# Tuning a nanobody against a Sulfurimonas core-binding domain

The target, a core-binding (CB) domain-containing protein from Sulfurimonas: MKINDKQNELRIWIDKIGLKQKHFAELYAMDLYHDPSEDDIRIFYEKFKGHMKRNTTKIAVIERYLNFLFTLDEFKDAGYVKPKFYFNNKLSKSFIQKMSDITQDN

The starting nanobody, 116 residues long: QVQLVESGGGLVQPGGRLRLSCAASGFIYSIGPAQWYRQSPGTERELVAAIRKLGDATDYGDSVKGRFTISRDNAKTTVYLEMNSLKPEDTATYYCSARKGLTKYWGRGTQVTVSS

The binder begins against a largely helical surface. Its CDR1 reaches the target's Asp31, Asp73, Lys76 and Asp77, CDR2 spans Asp31 to His34 and Arg64 to Thr71, and CDR3 lies along His23 to Asp35. Numbering is sequential along each chain, not an antibody scheme.

Nothing here is measured: every structure and outcome is a computed prediction. Each variant is built on and compared with the current lead, initially the starting nanobody.

## p.Ala57Arg/p.Lys100Leu/p.Leu102Asn

Binder Ala57 has no steady partner, Lys100 grazes the target's Asp73, and Leu102 rests against its His23, Glu26, Leu27 and Met30. My read on the prediction is a probable loss in affinity. No reliable pose emerges. Polar asparagine may suit Leu102's partly hydrophobic patch poorly, though any of the changes could be responsible.

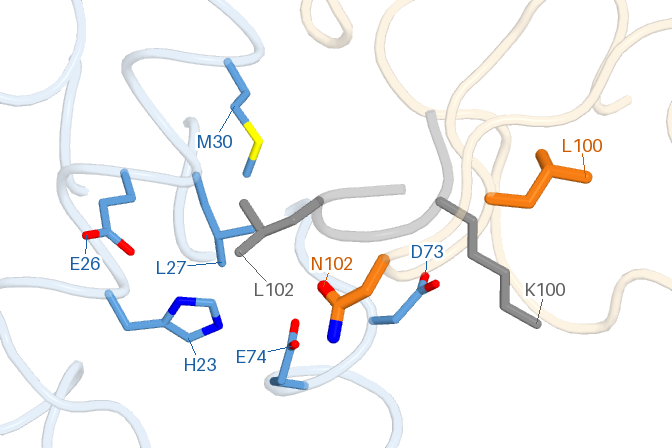
Binder p.Lys100Leu/p.Leu102Asn near target Asp73, Leu27 and Met30, with old side chains gray, new ones orange and target residues blue. Dashes in these pictures mark polar contacts in a single prediction; some don't hold up in repeat predictions, and the text doesn't count them.

## p.Leu54Ala/p.Asp56Asn

In CDR2, Leu54 touches the target's Asn67 and Thr71, while Asp56 forms a salt bridge with its Arg64. The variant is predicted to be affinity-neutral, so the lead stands. Those contacts vanish, but Ala54 makes a backbone hydrogen bond to target Asp31, Lys53 pairs with target Asp73, and Arg99 bonds to the target's His34 backbone. These gains may offset the losses.

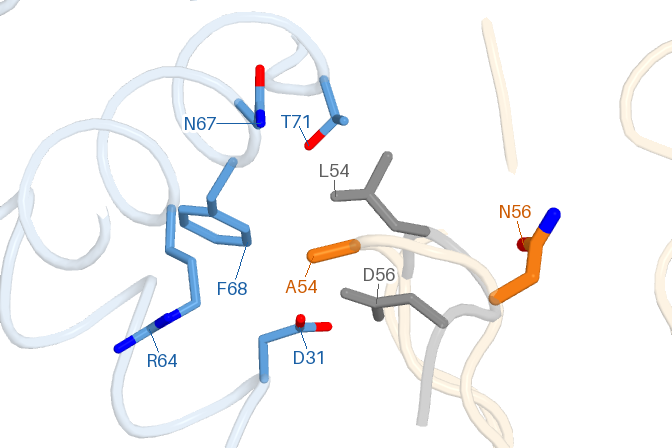
Binder p.Leu54Ala/p.Asp56Asn with target Asp31, Arg64, Asn67 and Thr71.

## p.Lys53Arg

Binder Lys53 hydrogen-bonds through its backbone to target Asp31, leans on target Thr71 and bonds to that residue's backbone. Arginine does essentially nothing to predicted binding and is not adopted. It keeps these contacts and adds target Leu72, suggesting that either long, flexible side chain serves.

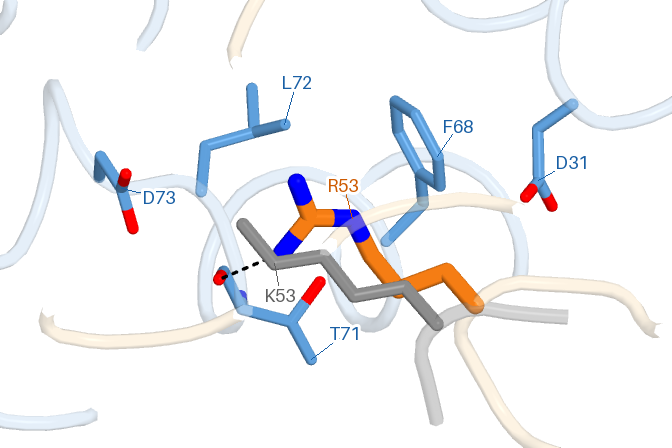
Binder p.Lys53Arg with target Asp31, Thr71 and Leu72.

## p.Gln35Gly/p.Leu54Phe

Gln35 in CDR1 only brushes the target's His34, and Leu54 meets its Asn67 and Thr71. Predicted affinity is lower than the current lead's, and the binder's placement is uncertain. A rigid ring may crowd the target helix, or glycine may loosen the binder's fold.

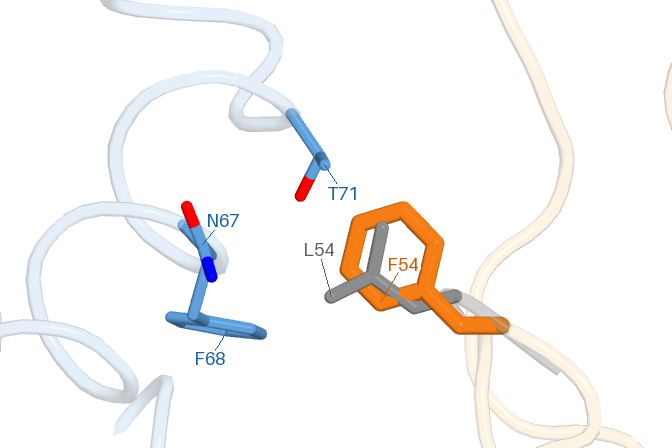
Binder p.Leu54Phe beside target Asn67, Phe68 and Thr71.

## p.Pro33Thr

Pro33 in CDR1 sits against the target's Asp31. In the model, threonine seems to hurt binding, leaving no dependable pose. Proline restricts the backbone, so it may hold the loop in shape as well as supply a contact.

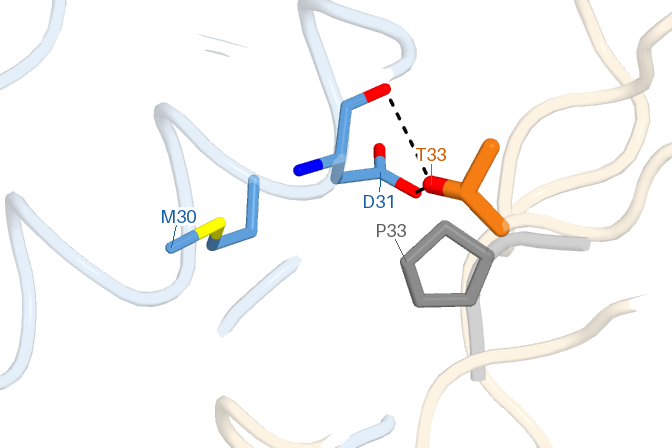
Binder p.Pro33Thr beside target Met30 and Asp31.

## p.Arg52Asn/p.Leu54Trp

Binder Arg52 lies over the target's Asp31 and Leu32, close to the like charge of its Arg64. Leu54 still touches target Asn67 and Thr71. The prediction reads as a large loss in affinity, with no trustworthy arrangement of the complex. Removing a possible repulsion may not repay the loss of arginine's reach, and tryptophan may be too bulky.

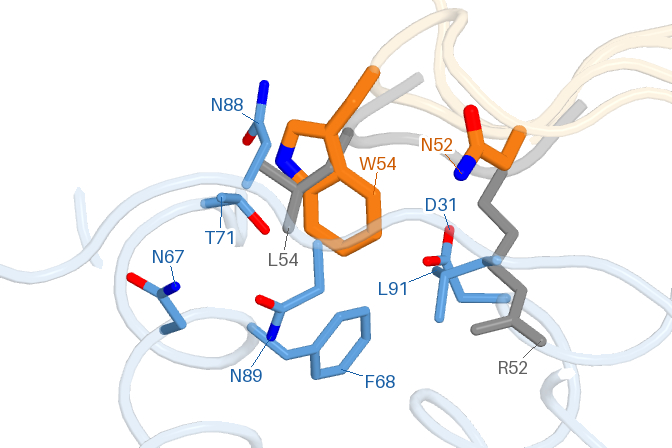
Binder p.Arg52Asn/p.Leu54Trp with target Asp31, Asn67, Phe68 and Thr71.

## p.Lys53Arg/p.Ala57Ser/p.Arg99Tyr

Binder Lys53 contacts target Asp31 and Thr71, Ala57 is unengaged, and Arg99 in CDR3 covers target Met30. The combination comes out affinity-neutral in the model and is set aside. Tyr99 still covers Met30, while Arg53, Ser57 and Arg52 add hydrogen bonds to the target's Thr71, His34 and Asp31 backbone, respectively. Extra bonds need not pay, perhaps because they replace bonds to water.

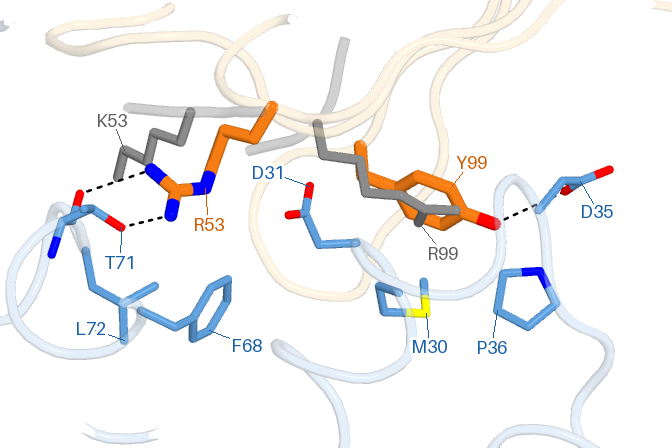
Binder p.Lys53Arg/p.Arg99Tyr with target Met30, Asp31 and Thr71.

## p.Tyr29Thr/p.Lys104Ile

Tyr29 in CDR1 lies across the target's Asp73 and Lys76 and hydrogen-bonds to its Asp77. Lys104 in CDR3 pairs with target Asp35. Together the changes sharply reduce predicted binding, and no credible pose remains. Threonine lacks tyrosine's reach and isoleucine cannot form a salt bridge, so both ends of the interface may loosen.

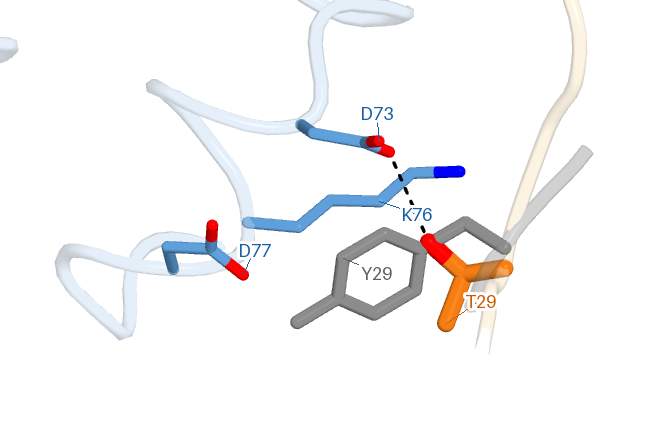
Binder p.Tyr29Thr facing target Asp73, Lys76 and Asp77.

## p.Lys53His

This change replaces the binder lysine that engages target Asp31 and Thr71. Computed affinity falls below the current lead's, and the pose is unresolved. Histidine's short, rigid ring probably cannot follow the path that lysine and arginine take past Thr71.

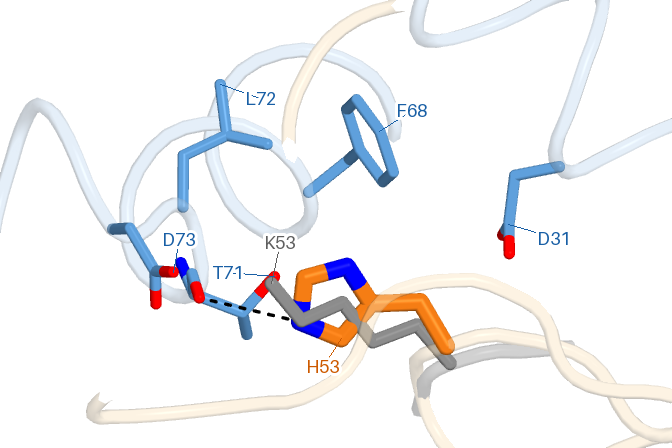
Binder p.Lys53His near target Asp31, Phe68 and Thr71.

## p.Lys53Gln/p.Gly55Gln/p.Asp56Gly

In CDR2, Lys53 engages target Asp31 and Thr71, Gly55 has no lasting contact, and Asp56 pairs with target Arg64. The modelled changes seem to help binding, and this variant becomes the current lead.

Gln53 keeps lysine's hydrogen bonds and also reaches target Phe68, while Gln55 and Gly56 find no steady partner. Binder Arg52 gains the target's His34 and Leu32 backbone, and the Leu54 backbone bonds to target Asp31. The salt bridge goes, as do the contacts of binder Pro33, Leu54 and Leu102 with target Asp31, Thr71 and Met30, respectively. The loop may settle more favorably, but no single change can take the credit.

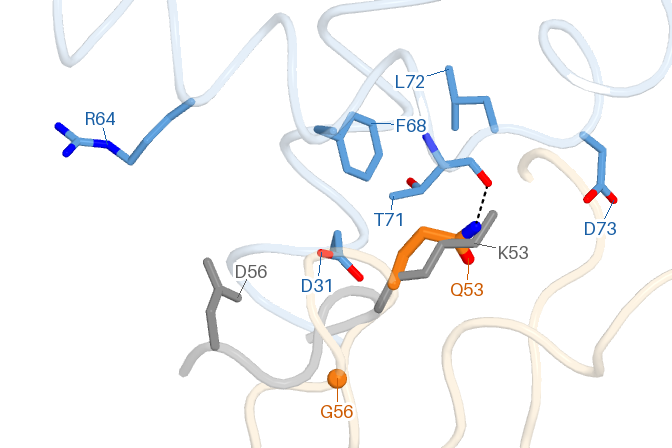
Binder p.Lys53Gln/p.Asp56Gly with target Asp31, Arg64, Phe68 and Thr71.

## p.Tyr29Arg/p.Leu54Gln

Binder Tyr29 spans target Asp73, Lys76 and Asp77. Leu54 now touches target Asn67 and Phe68, besides bonding to Asp31. I read this prediction as a probable loss in affinity. Arg29 keeps only a salt bridge to Asp77, and Gln54 touches target Phe68 and Leu91 without the Asp31 bond. Binder Leu102 regains target Met30, but Arg99 and Lys104 lose bonds to target Asp31 and His34. An ion pair may be a poor substitute for tyrosine's broad face.

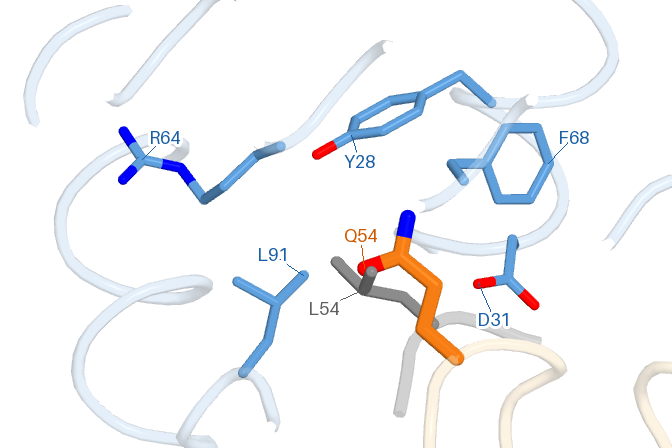
Binder p.Leu54Gln near target Asp31, Phe68 and Leu91, with the old binder overlaid on the new pose.

## p.Gln35Glu/p.Leu54Lys/p.Gln55Leu

Binder Gln35 skims target His34, Leu54 contacts target Asp31, Asn67 and Phe68, and Gln55 has no regular partner. The variant is predicted to be strongly affinity-reducing, and its pose cannot be trusted. New charges may be to blame: Lys54 would sit near the target's Arg64, and Glu35 would face an already acidic stretch.

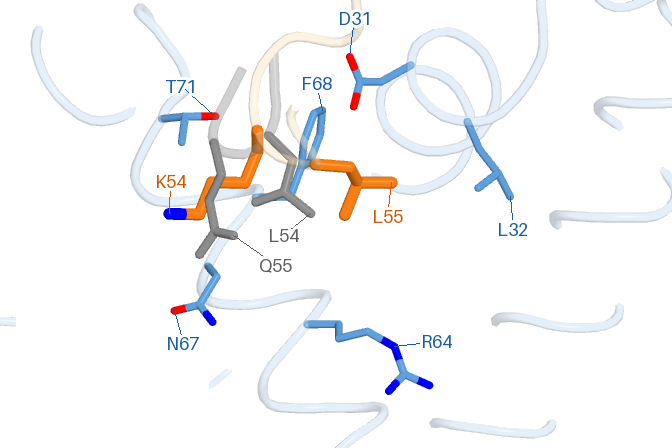
Binder p.Leu54Lys/p.Gln55Leu with target Asp31, Arg64, Asn67 and Phe68.

## p.Tyr29Arg/p.Asp59Glu/p.Leu102Gln

Binder Tyr29 covers target Asp73, Lys76 and Asp77, Asp59 hydrogen-bonds to target His34, and Leu102 meets target His23, Glu26 and Leu27. These changes reduce predicted binding. Glu59 preserves its bond, but Arg29 again holds only Asp77, and Gln102 touches only target Met30. Despite added contacts from binder Arg52 and Gln53, Arg52 and Lys104 lose target His34, and Arg99 loses target Asp31. Poorer packing at both ends is a plausible cause.

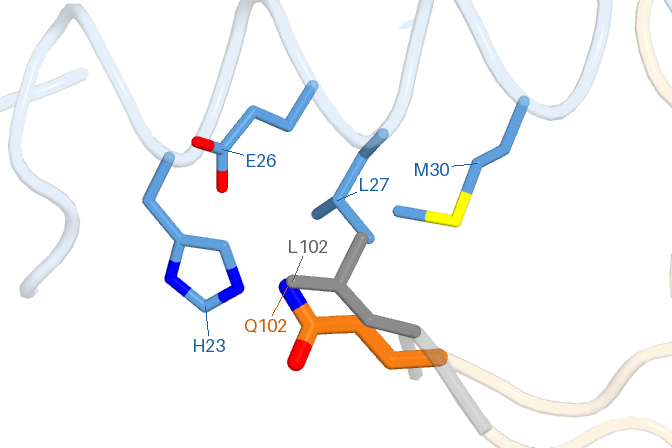
Binder p.Leu102Gln with target His23, Glu26, Leu27 and Met30.

## p.Arg99Trp

Binder Arg99 rests on target Met30, bonds to its backbone and forms a salt bridge with target Asp31. Predicted affinity is higher with tryptophan, which is carried into the lead.

Trp99 covers target Met30 and His34 and bonds to the His34 backbone. Binder Pro33 and Arg52 gain contacts with target Asp31, and Gln35 with His34, although Gln53 eases off target Thr71. The broad indole and its hydrogen-bond donor apparently outweigh the salt bridge. Tyrosine brought no gain in an earlier combination, so aromaticity alone may not suffice.

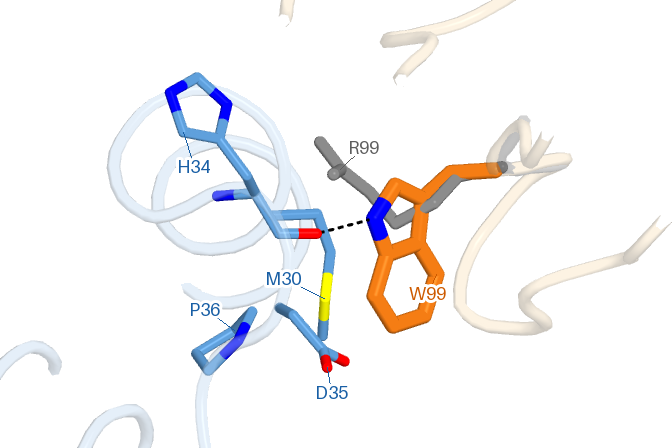
Binder p.Arg99Trp with target Met30 and His34, the old binder overlaid on the new pose.

## p.Ala50Ile

Ala50 in CDR2 sits directly against the target's His34. Isoleucine seems to hurt modelled binding. It still touches His34, as binder Leu47 now does, and Gln53 regains target Thr71. However, binder Gln35, Arg52 and Asp59 each lose a contact with His34, suggesting that the larger side chain pushes it away from them.

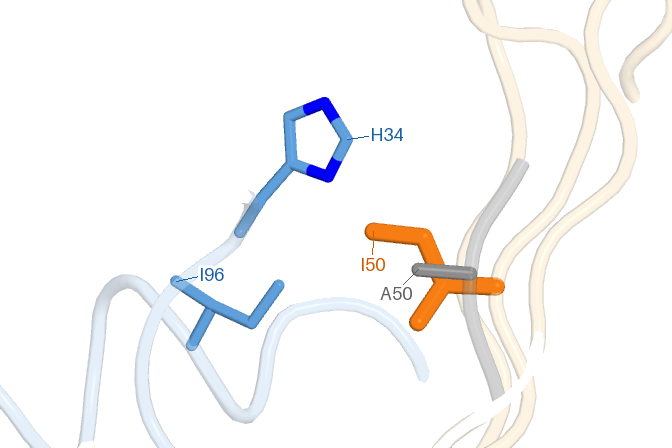
Binder p.Ala50Ile beside target His34 and Ile96.

## p.Ile28Thr/p.Ser30Met

In CDR1, Ile28 makes no consistent target contact, and Ser30 just reaches the target's Lys76. My read on the model is a probable gain in affinity, making this the current lead. Thr28 remains unengaged, Met30 of the binder brushes target Thr71 and Lys76, and Gln53 settles back against Thr71. These small shifts do not clearly explain the gain.

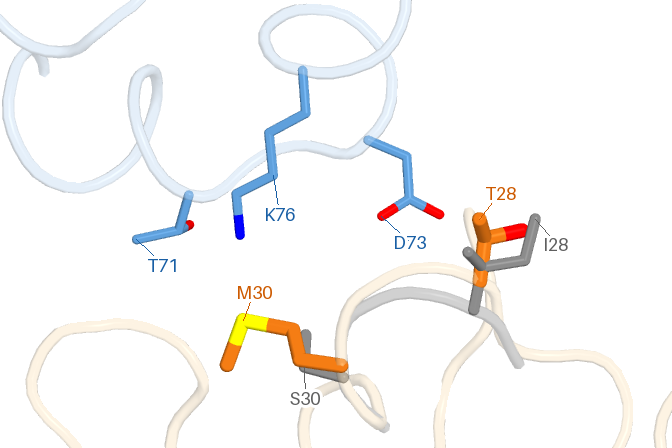
Binder p.Ile28Thr/p.Ser30Met near target Thr71, Asp73 and Lys76.

## p.Tyr29Trp/p.Ala50Ile/p.Arg52Leu

Binder Tyr29 spans target Asp73, Lys76 and Asp77, and Ala50 adjoins target His34. Arg52 now hydrogen-bonds to the target's His34 and its Asp31 and Leu32 backbone, and touches its Ile96. The variant is strongly affinity-reducing in the prediction, with no well-defined pose. Ile50 is already unfavorable alone; losing arginine's donors and tyrosine's hydroxyl may compound that.

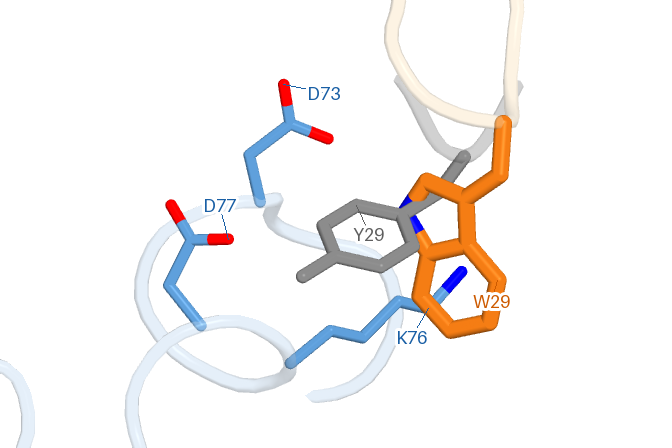
Binder p.Tyr29Trp near target Asp73, Lys76 and Asp77, with the variant overlaid on the earlier design's pose.

## What the target asks of a binder

The best design carries p.Ile28Thr/p.Ser30Met/p.Lys53Gln/p.Gly55Gln/p.Asp56Gly/p.Arg99Trp. It is predicted to bind far better than the start, with a confidently modelled interface.

Its sequence: QVQLVESGGGLVQPGGRLRLSCAASGFTYMIGPAQWYRQSPGTERELVAAIRQLQGATDYGDSVKGRFTISRDNAKTTVYLEMNSLKPEDTATYYCSAWKGLTKYWGRGTQVTVSS

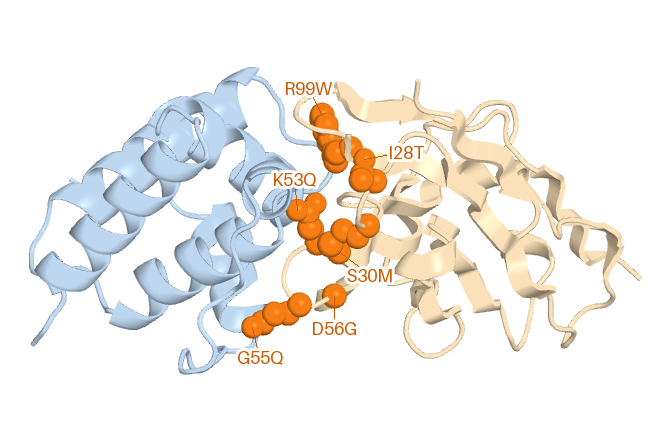
The final complex, with the target pale blue, the binder pale orange and side chains that differ from the start as orange spheres.

The predictions favor a binder that surrounds the target's Met30 to His34 stretch. That means tryptophan at binder position 99, proline at 33 and small alanine at 50, with Arg52 supplying hydrogen bonds and Gln35 and Asp59 meeting His34.

Along the target's Asn67 to Thr71, they favor a flexible side chain at binder position 53 and a modest nonpolar one at 54. In the final model, binder Leu54, Gln55 and Ala57 also reach the target's Asn89 to Leu91 loop. The salt bridge to target Arg64 appears dispensable.

At the edges, the predictions favor keeping binder Tyr29 against target Asp73, Lys76 and Asp77, Leu102 against target Leu27 and Met30, and Lys104 paired with target Asp35. Binder Thr28 and Met30 are favored as a pair, for unclear reasons.

The clearest changes to avoid in the binder, each tested alone, are threonine at 33, isoleucine at 50 and histidine at 53. With less certainty, since they come in combinations, the predictions also disfavor aromatic or polar residues at 54, polar ones at 102, and replacing Tyr29, Gln35, Arg52 or Lys104.